# A three-helix minibinder against a DUF2147 protein

A tyrosine, set just after a proline in a loop, is the landmark of this site: two helices of the starting binder meet on it. The target is a DUF2147 domain-containing protein from Streptosporangiaceae, and the sequence may represent only one domain of it.

Target sequence: MRSAFLGAATGLAVLLTIAPPASAQSTTKTRVVYGWAVRSGNSAMTIVPRGATRSQVGESGLYAWDLRGRKGAPLTIRYTRGVDFRQVNRVCGRPSAGYPYDTHDGNAYGTRKCSSAHLGKLLKGRIPVRVEYTGTLVAVRVRELVLP

Starting binder, 73 residues: MIVEKIESYLQEVKEKYGLSEKEYKKLRKELYEVLEEFIKYHGNPENYSAQEMEILFAFIRHTASRQVYQRKQ

Backbone model:
């Protein structure tokens, strides 16, 4: 079965699905930054924005991120217990189904949900992340990046 | 055979980044934890396909990289 995004998918039924997907209605406008994050306090991180490119590595269709030069001044981004933090190939205290396959999702960043407390522990060192945050500098989603 | 590949990689990382003995032992432990978990889901490593081996070593390399970029604290 082909993707629903082919040009033949512009039928009237798409227009009659006037209710947007529930997930799209709940999203606050956010910004994205890539970089190396370090701890900035009990529930905050500092990150210097960097260019980021995703490219194919190896022969098996795996992808990884390459963090490049600085793109701006440091940001301090707070997070709450509700932050959606996900880590690459290391579960936060437990193995999970599909553990070795995190790098297969095409985005090349973590899929393993972890607590904000675990994020805080990792921030004692540097971690390479994609941070999606609000206009008031609060992280919504934090994803560890797969590096080459 | 898999153990030989992991130990060879460990030595490569130790030399490339100048790992201390403490750092080396920590990394070694973590790499074998990756292997142990991989075995739970993929079975006996003697039977891994080329794709399985590539995926396993992608996770091994990511684990080593994480330790390297976190060691300078």
């Amino acid at each position: 079965m082909r993707s629903a995004f082919l040009g033949a998918a512009t039928g009237l039924a798409v227009l009659l699905t006037i209710a947007p997907p529930a997930s799209a209605q709940s999203t606050t406008k956010t910004r994205v930054v890539y970089g190396w994050a370090v701890r900035s306090g009990n529930s905050a991180m500092t990150i210097v924005p960097r260019g980021a490119t995703r490219s194919q590595v190896g022969e098996s269709g795996l992808y990884a991120w390459d963090l490049r030069g600085r793109k701006g001044a440091p940001l301090t981004i707070r997070y709450t217990r509700g932050v959606d933090f996900r880590q690459v190939n290391r579960v936060c205290g437990r193995p999970s189904a599909g553990y070795p396959y995190d790098t297969h999702d095409g985005n090349a960043y973590g899929t393993r949900k972890c607590s904000s407390a675990h994020l805080g522990k990792l921030l004692k060192g540097r971690i390479p992340v994609r941070v999606e945050y609000t206009g008031t500098l609060v992280a919504v989603r934090v994803r560890e990046l797969v590096l080459p | 055979m898999i153990v030989e590949k992991i130990e060879s990689y460990l030595q490569e990382v130790k030399e490339k980044y100048g790992l201390s003995e403490k750092e080396y032992k920590k990394l070694r432990k973590e790499l074998y934890e990756v292997l142990e978990e991989f075995i739970k889901y993929h079975g006996n490593p003697e039977n891994y396909s080329a794709q399985e081996m590539e995926i396993l070593f992608a996770f091994i390399r990511h684990t080593a990289s994480r330790q390297v970029y976190q060691r300078k604290q």

The structures here are computed, and every outcome rests on a prediction of the interface, with no affinity measured.

The landmark is the target's Tyr101. Binder helix 2 lies along its loop, while helix 3 runs from the target's Gly58–Leu62 loop, past Asn89, to the strands carrying Trp36, Pro128 and Glu144. Each round mutates the binder, starting from the best design so far, called the baseline.

## Helices 2 and 3 against the target's loops

Round 1 changes Glu54 to Tyr, Phe59 to Thr and Arg66 to Glu. Glu54 hydrogen-bonds to the target's Glu59 and Ser60, Phe59 rests on target Asn89, Pro100 and Tyr101, and Arg66 forms a salt bridge with target Glu144. The variant is a far poorer predicted binder, with no reliable placement on the target. Lost hydrogen bonds, a smaller packing group and a reversed charge could each contribute.

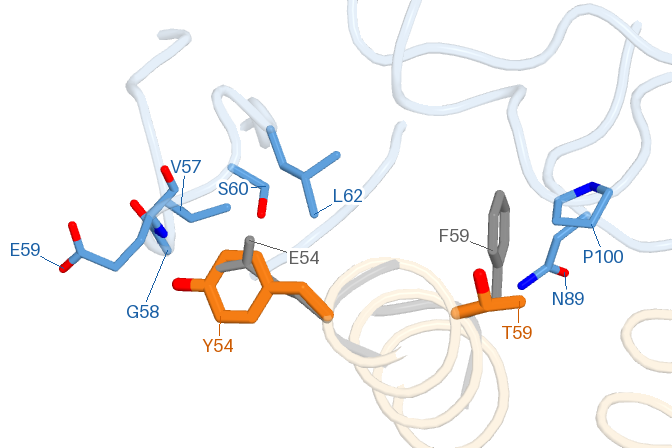
Glu54 to Tyr and Phe59 to Thr, overlaid on the earlier pose near target Ser60 and Pro100, with old side chains gray, new ones orange and target residues blue. Only one of the repeated predictions is pictured each time, with dashes for its possible hydrogen bonds; the discussion ignores those that don't recur across predictions.

Round 2 takes Glu37 to Arg, Phe38 to Tyr and Phe59 to Leu. The original residues lie against the target's Tyr99, Pro100 and the Pro100–Tyr101 pair, respectively. Predicted binding is much poorer, and the model cannot settle on a pose. All three mutations alter the face presented to one loop, so none can be singled out.

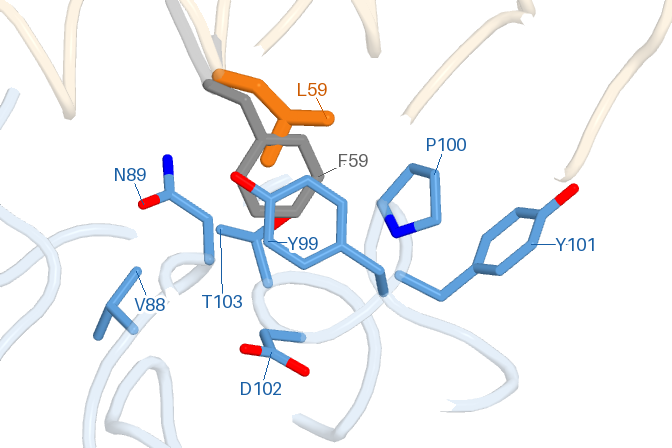
Phe59 to Leu, overlaid on the earlier pose beside target Asn89, Pro100 and Tyr101.

In round 3, Glu37 goes to Gln, His42 to Phe and Gln70 to Lys. Glu37 touches target Tyr99, His42 hydrogen-bonds to target Tyr101, and Gln70 bonds to the backbone of target Leu122. This too is a far poorer predicted binder, without a dependable pose. Phenylalanine cannot reproduce histidine's hydrogen bond, which is one possible cost among several.

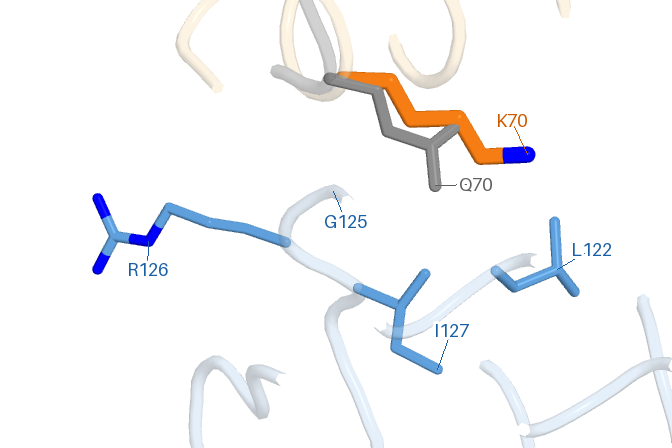
Gln70 to Lys, overlaid on the earlier pose near target Leu122 and Gly125.

Round 4 changes only Ile55 to Arg, at a helix 3 position that packs against the target's Leu62 and Tyr101. As a predicted binder it is about level with the baseline, which stays. Arg55 keeps the Leu62 contact but leaves Tyr101, and the binder's Thr63 loses its hydrogen bond to target Asn89. Arginine's long aliphatic stem may partly stand in for isoleucine.

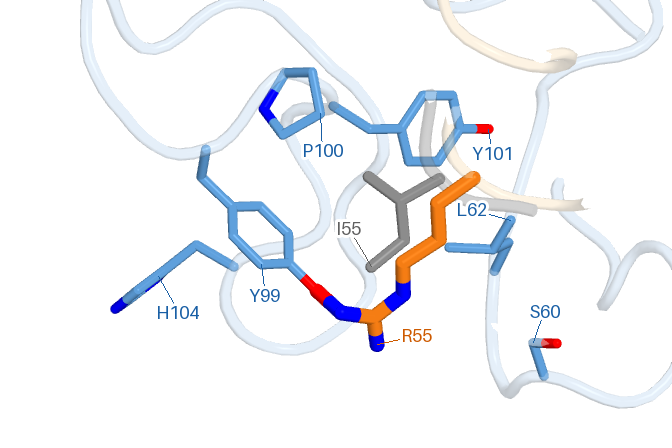
Ile55 to Arg, with target Leu62 and Tyr101.

Round 5 combines Glu33 to Arg, Lys40 to Arg and Gln73 to His. Glu33 pairs with the target's Arg90, Lys40 has no lasting contact, and the terminal Gln73 touches target Lys124 and Gly125. Predicted binding is essentially unchanged, and the mutations are not kept. Arg33 now places like charge near Arg90, while Arg40 and His73 make no steady contact. The original salt bridge and terminal packing therefore seem dispensable.

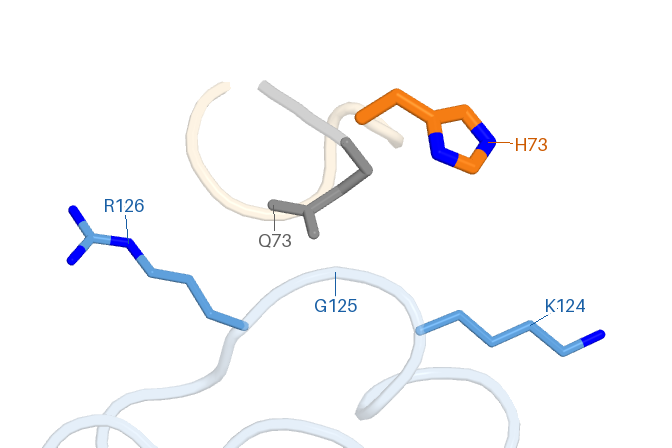
Gln73 to His, near target Lys124, Gly125 and Arg126.

Round 6 tests Glu54 to His alone. The glutamate accepts hydrogen bonds from the backbone of target Glu59 and Ser60 and also bonds to the serine itself. The result is a poorer predicted binder whose placement is uncertain. A carboxylate can engage several donors at once, an arrangement that an imidazole ring probably cannot copy.

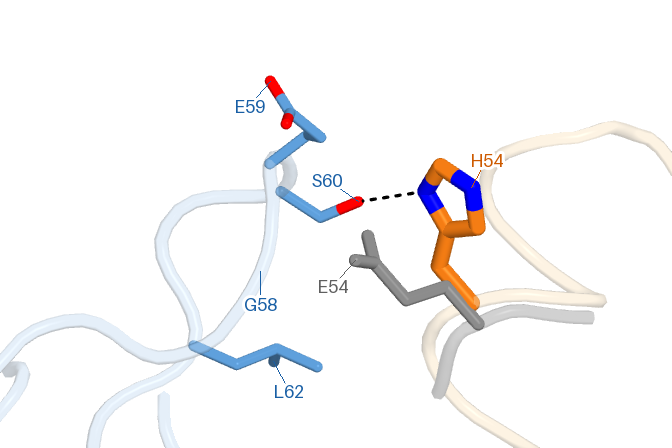
Glu54 to His at the loop of target Gly58, Glu59 and Ser60.

## The face between target Ser60 and Glu144

Round 7 changes Glu37 to Lys, Phe38 to Leu and Phe59 to Gly, all residues that lean on the target's Tyr99–Tyr101 stretch. The variant is predicted to be a much poorer binder and finds no convincing pose. Two aromatic rings disappear together, and glycine tends to destabilize helices, so both packing and fold may suffer.

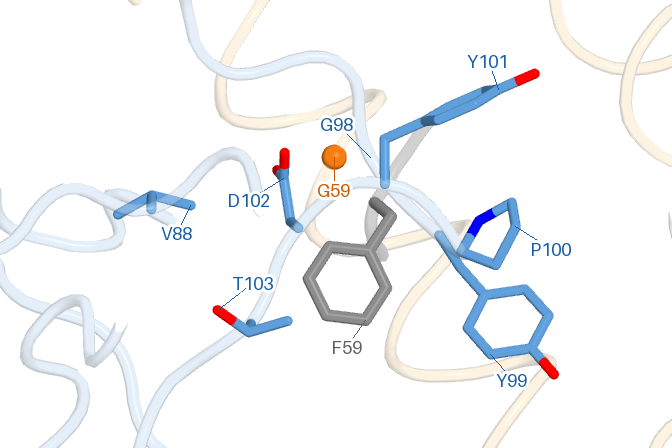
Phe59 to Gly, beside target Tyr99, Pro100 and Tyr101.

Round 8 brings together Glu37 to Asp, Phe59 to Leu and Tyr69 to Glu. The first two positions contact the target's tyrosine loop, while Tyr69 packs on target Trp36, Pro128 and Leu147 and hydrogen-bonds to target Glu144. A far poorer predicted binder results, again with no trustworthy pose. Glutamate seems ill suited to a hydrophobic patch bordered by an acid, though that mutation is not isolated.

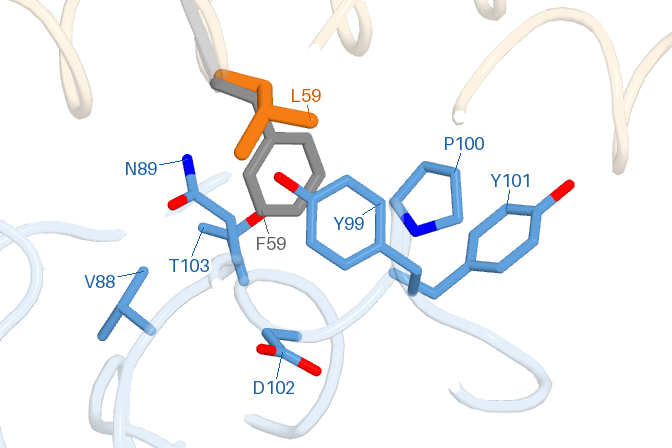
Phe59 to Leu, overlaid on the earlier pose among target Asn89, Pro100 and Tyr101.

For round 9, the mutations are Glu37 to Ala, Ile55 to Ser and His62 to Phe. Glu37 touches target Tyr99 and Ile55 touches target Leu62 and Tyr101; His62 sits on target Val88 and hydrogen-bonds to target Glu144. Predicted binding is far poorer, and no pose is secure. The variant gives up hydrophobic bulk at position 55 and hydrogen bonding at 62, and either might matter.

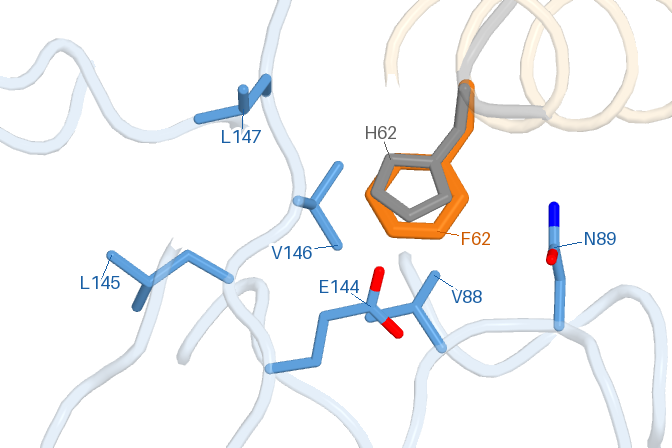
His62 to Phe, overlaid on the earlier pose near target Val88 and Glu144.

Round 10 takes Glu33 to Leu, Glu37 to Phe and Phe59 to Arg, replacing partners of the target's Arg90, Tyr99 and Pro100, respectively. This is a much poorer predicted binder, and it cannot be placed with confidence. Since round 5 tolerates losing Glu33, suspicion falls on the other two mutations, including the charge introduced at a packing position.

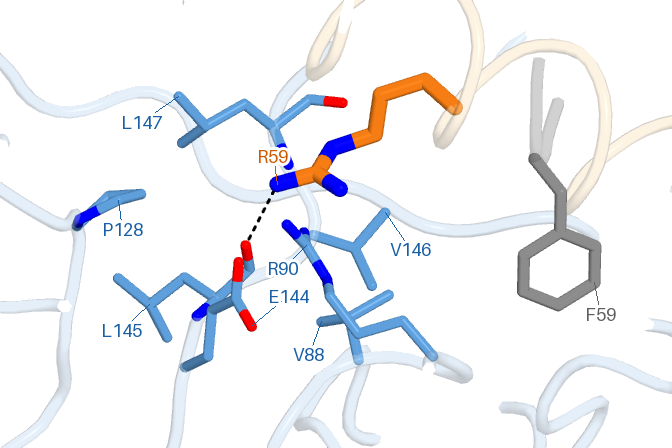
Phe59 to Arg, with target Val88, Arg90 and Glu144.

Round 11 changes Glu54 to Gln, again at the residue bonded to target Glu59 and Ser60. The variant is a poorer predicted binder and lacks a reliable pose. Glutamine keeps nearly the same shape but loses the charge and swaps an acceptor for a donor. Together with the histidine result, this suggests that the loop favors the carboxylate itself.

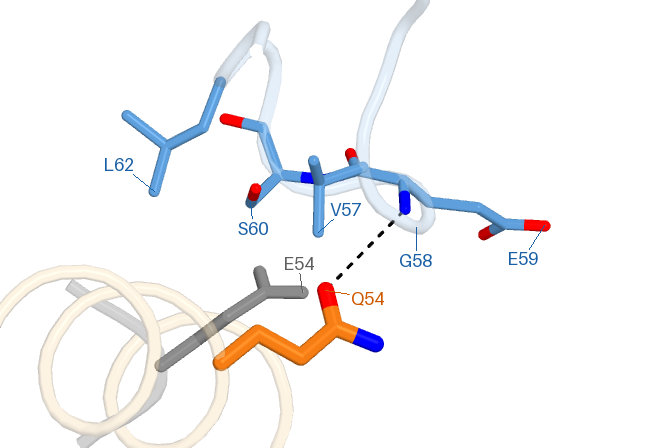
Glu54 to Gln, beside target Gly58, Glu59 and Ser60.

## Helix 3 and its flanking helices

Round 12 introduces Ala50 to Lys, Gln51 to Lys and Arg66 to Tyr. Ala50 makes no steady contact, Gln51 touches target Ser60, and Arg66 bonds to target Val88, Asn89 and Glu144. The design is a better predicted binder and becomes the baseline.

Lys50 forms a salt bridge with target Glu59, Lys51 stays on Ser60, and Tyr66 packs against target Ile127 and Pro128. The binder's His62 loses its bond to Glu144 but gains contacts with target Val146 and Leu147. Charge pairing at one end of the helix and ring packing at the other could both help; their shares are unknown.

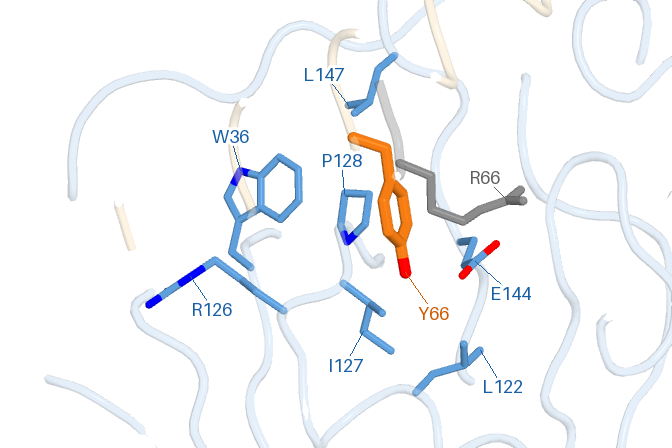
Arg66 to Tyr, with target Ile127, Pro128 and Glu144.

Round 13 tries Phe59 to Leu by itself. In the new baseline the phenylalanine touches target Asn89, Ala97 and Tyr101. The mutation yields a better predicted binder and is carried forward. Leu59 packs on target Asn89, Pro100 and Tyr101, while the binder's His42 reaches target Tyr99, Ile55 reaches Pro100, and His62 regains Glu144. The smaller hydrophobe may let the loop sit more snugly. Its poor showing in rounds 2 and 8 could reflect the accompanying mutations or the older baseline.

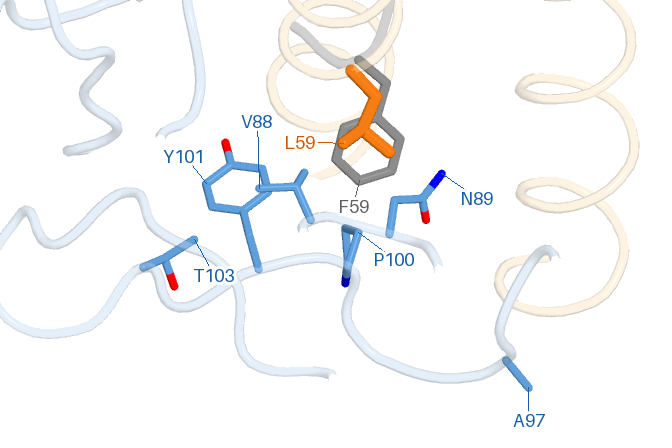
Phe59 to Leu, against target Asn89, Pro100 and Tyr101.

Round 14 changes Val3 to Ser in helix 1, where the valine has no steady contact with the target. The variant is a far poorer predicted binder. Ser3 makes no contact either, but His62 loses target Val146 and Leu147, while some packing appears elsewhere. Contacts at position 3 cannot explain this; the valine may help hold the helical bundle in shape.

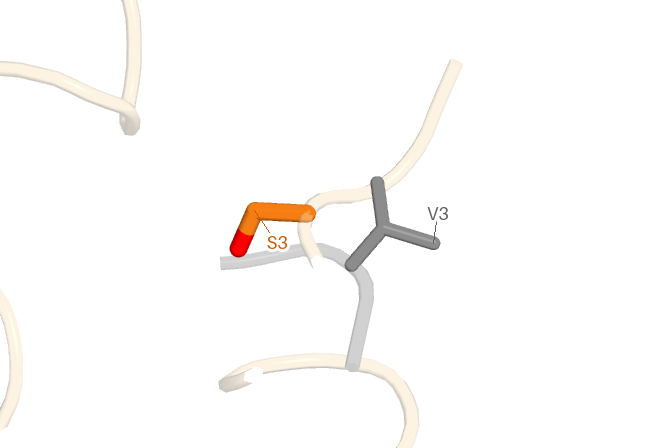
Val3 to Ser, with the old binder laid onto the new pose and no target residue near enough to draw.

Round 15 takes Glu37, now resting on target Pro95, to Tyr. This makes a poorer predicted binder. The ring still touches Pro95, and the binder's Tyr66 gains a bond to target Glu144, but His42 leaves target Tyr99, Leu59 leaves Tyr101 and His62 loses Glu144. The bulkier side chain may disturb how the binder meets the tyrosine loop.

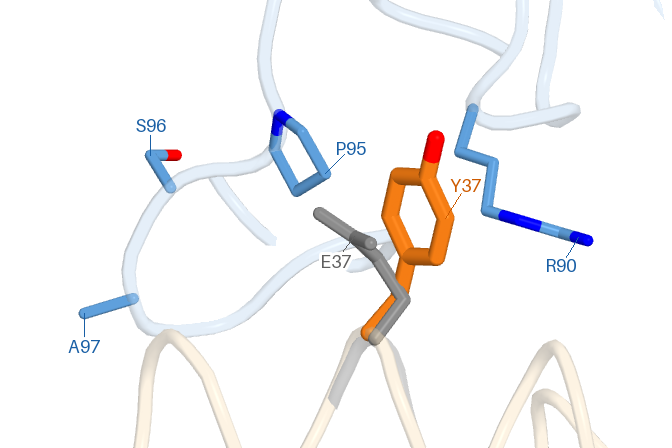
Glu37 to Tyr, near target Arg90 and Pro95.

## Around target Tyr99 and Tyr101

Round 16 combines Lys51 to Gln, Ala58 to Phe and Leu59 to His. Lys51 touches target Ser60, Ala58 touches target Tyr101, and Leu59 lies on target Asn89, Pro100 and Tyr101. Predicted binding is poorer than the baseline's. The pose shifts: Gln51 only grazes Ser60, Phe58 reaches target Val57, Leu62, Tyr63 and Val146, and His59 meets Tyr99 and Tyr101. The binder's Ile55 loses Leu62 and Pro100, so the new rings may gain their contacts at a neighbor's expense.

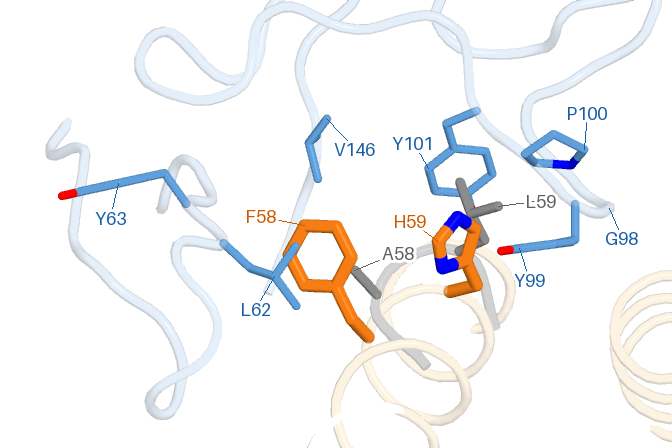
Leu59 to His and Ala58 to Phe, among target Leu62, Tyr99, Tyr101 and Val146.

Round 17 isolates Ile55 to Ser, where the isoleucine packs on target Leu62, Tyr99 and Pro100. The outcome is a poorer predicted binder. Ser55 hydrogen-bonds to target His104 but gives up that packing, and the binder's Ala58 slips off Tyr101. Given that arginine is tolerated in round 4, the position seems to need enough carbon to reach Leu62.

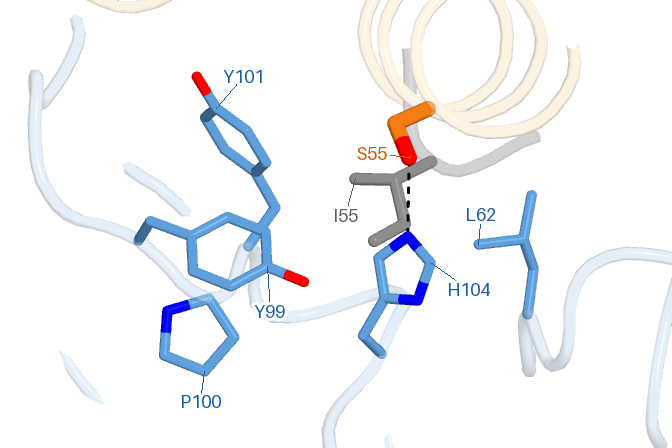
Ile55 to Ser, with target Leu62, Tyr99 and His104.

Round 18 changes Lys25 to Glu, Glu37 to Asp and Ala58 to Leu. Lys25 has no steady contact, Glu37 touches target Pro95, and Ala58 touches target Tyr101. The variant is a better predicted binder and replaces the baseline.

Glu25 remains out of contact, Asp37 forms a salt bridge with target Arg112, and Leu58 spans Tyr101 and target Val146. The binder's His42 and Lys51 gain hydrogen bonds to the backbone of target Gly98 and Thr103, respectively. Leucine plausibly fills space that alanine leaves empty, but the credit cannot be divided. Asp37 also appears in round 8, so it is no guarantee on its own.

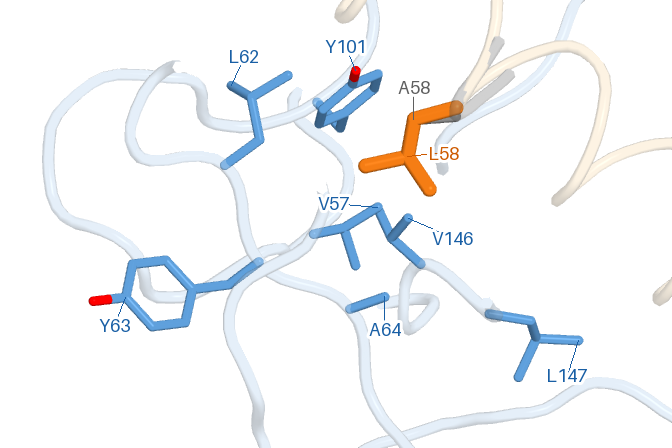
Ala58 to Leu, among target Leu62, Tyr101 and Val146.

Round 19 changes Phe38, which now packs on target Tyr99, to Met. The result is a much poorer predicted binder. Met38 holds no steady contact, His42 loses target Gly98 and Tyr99, and Lys51 loses its bond to target Thr103. The rigid ring probably braces this part of the interface in a way that flexible methionine cannot.

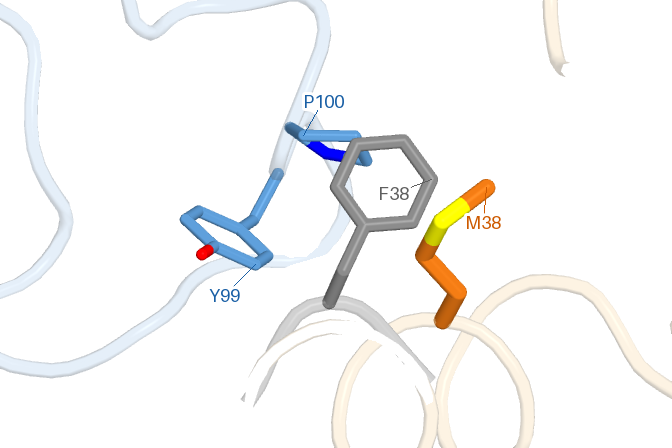
Phe38 to Met, beside target Tyr99 and Pro100.

## The interface as a whole

The best design is that of round 18, a far better predicted binder than the start, with a confidently modelled interface. It carries Lys25 to Glu, Glu37 to Asp, Ala50 to Lys, Gln51 to Lys, Ala58 to Leu, Phe59 to Leu and Arg66 to Tyr.

Final sequence: MIVEKIESYLQEVKEKYGLSEKEYEKLRKELYEVLEDFIKYHGNPENYSKKEMEILFLLIRHTASYQVYQRKQ

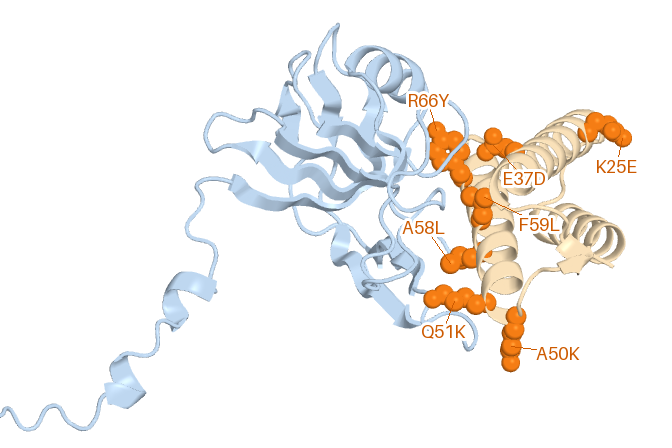
The final complex, with the target pale blue, the binder pale orange and side chains that differ from the start as orange spheres.

The predictions favor a hydrophobic face around the target's Tyr99–Tyr101 loop: phenylalanine at binder position 38, a substantial carbon-rich side chain at 55 and leucine at 59. They also favor glutamate at 54, bonded to the target's Glu59–Ser60 backbone. These preferences rest on single mutations.

Support is less direct for leucine at 58, tyrosines at 66 and 69 on the target's strands, and hydrogen-bonding histidines at 42 and 62. The same holds for the charge pairs, binder Lys50 with target Glu59 and binder Asp37 with target Arg112.

Against this target, the predictions disfavor histidine or glutamine at 54, serine at 55, methionine at 38 and tyrosine at 37. They also warn against serine in place of the binder's Val3, which appears to matter without touching the target.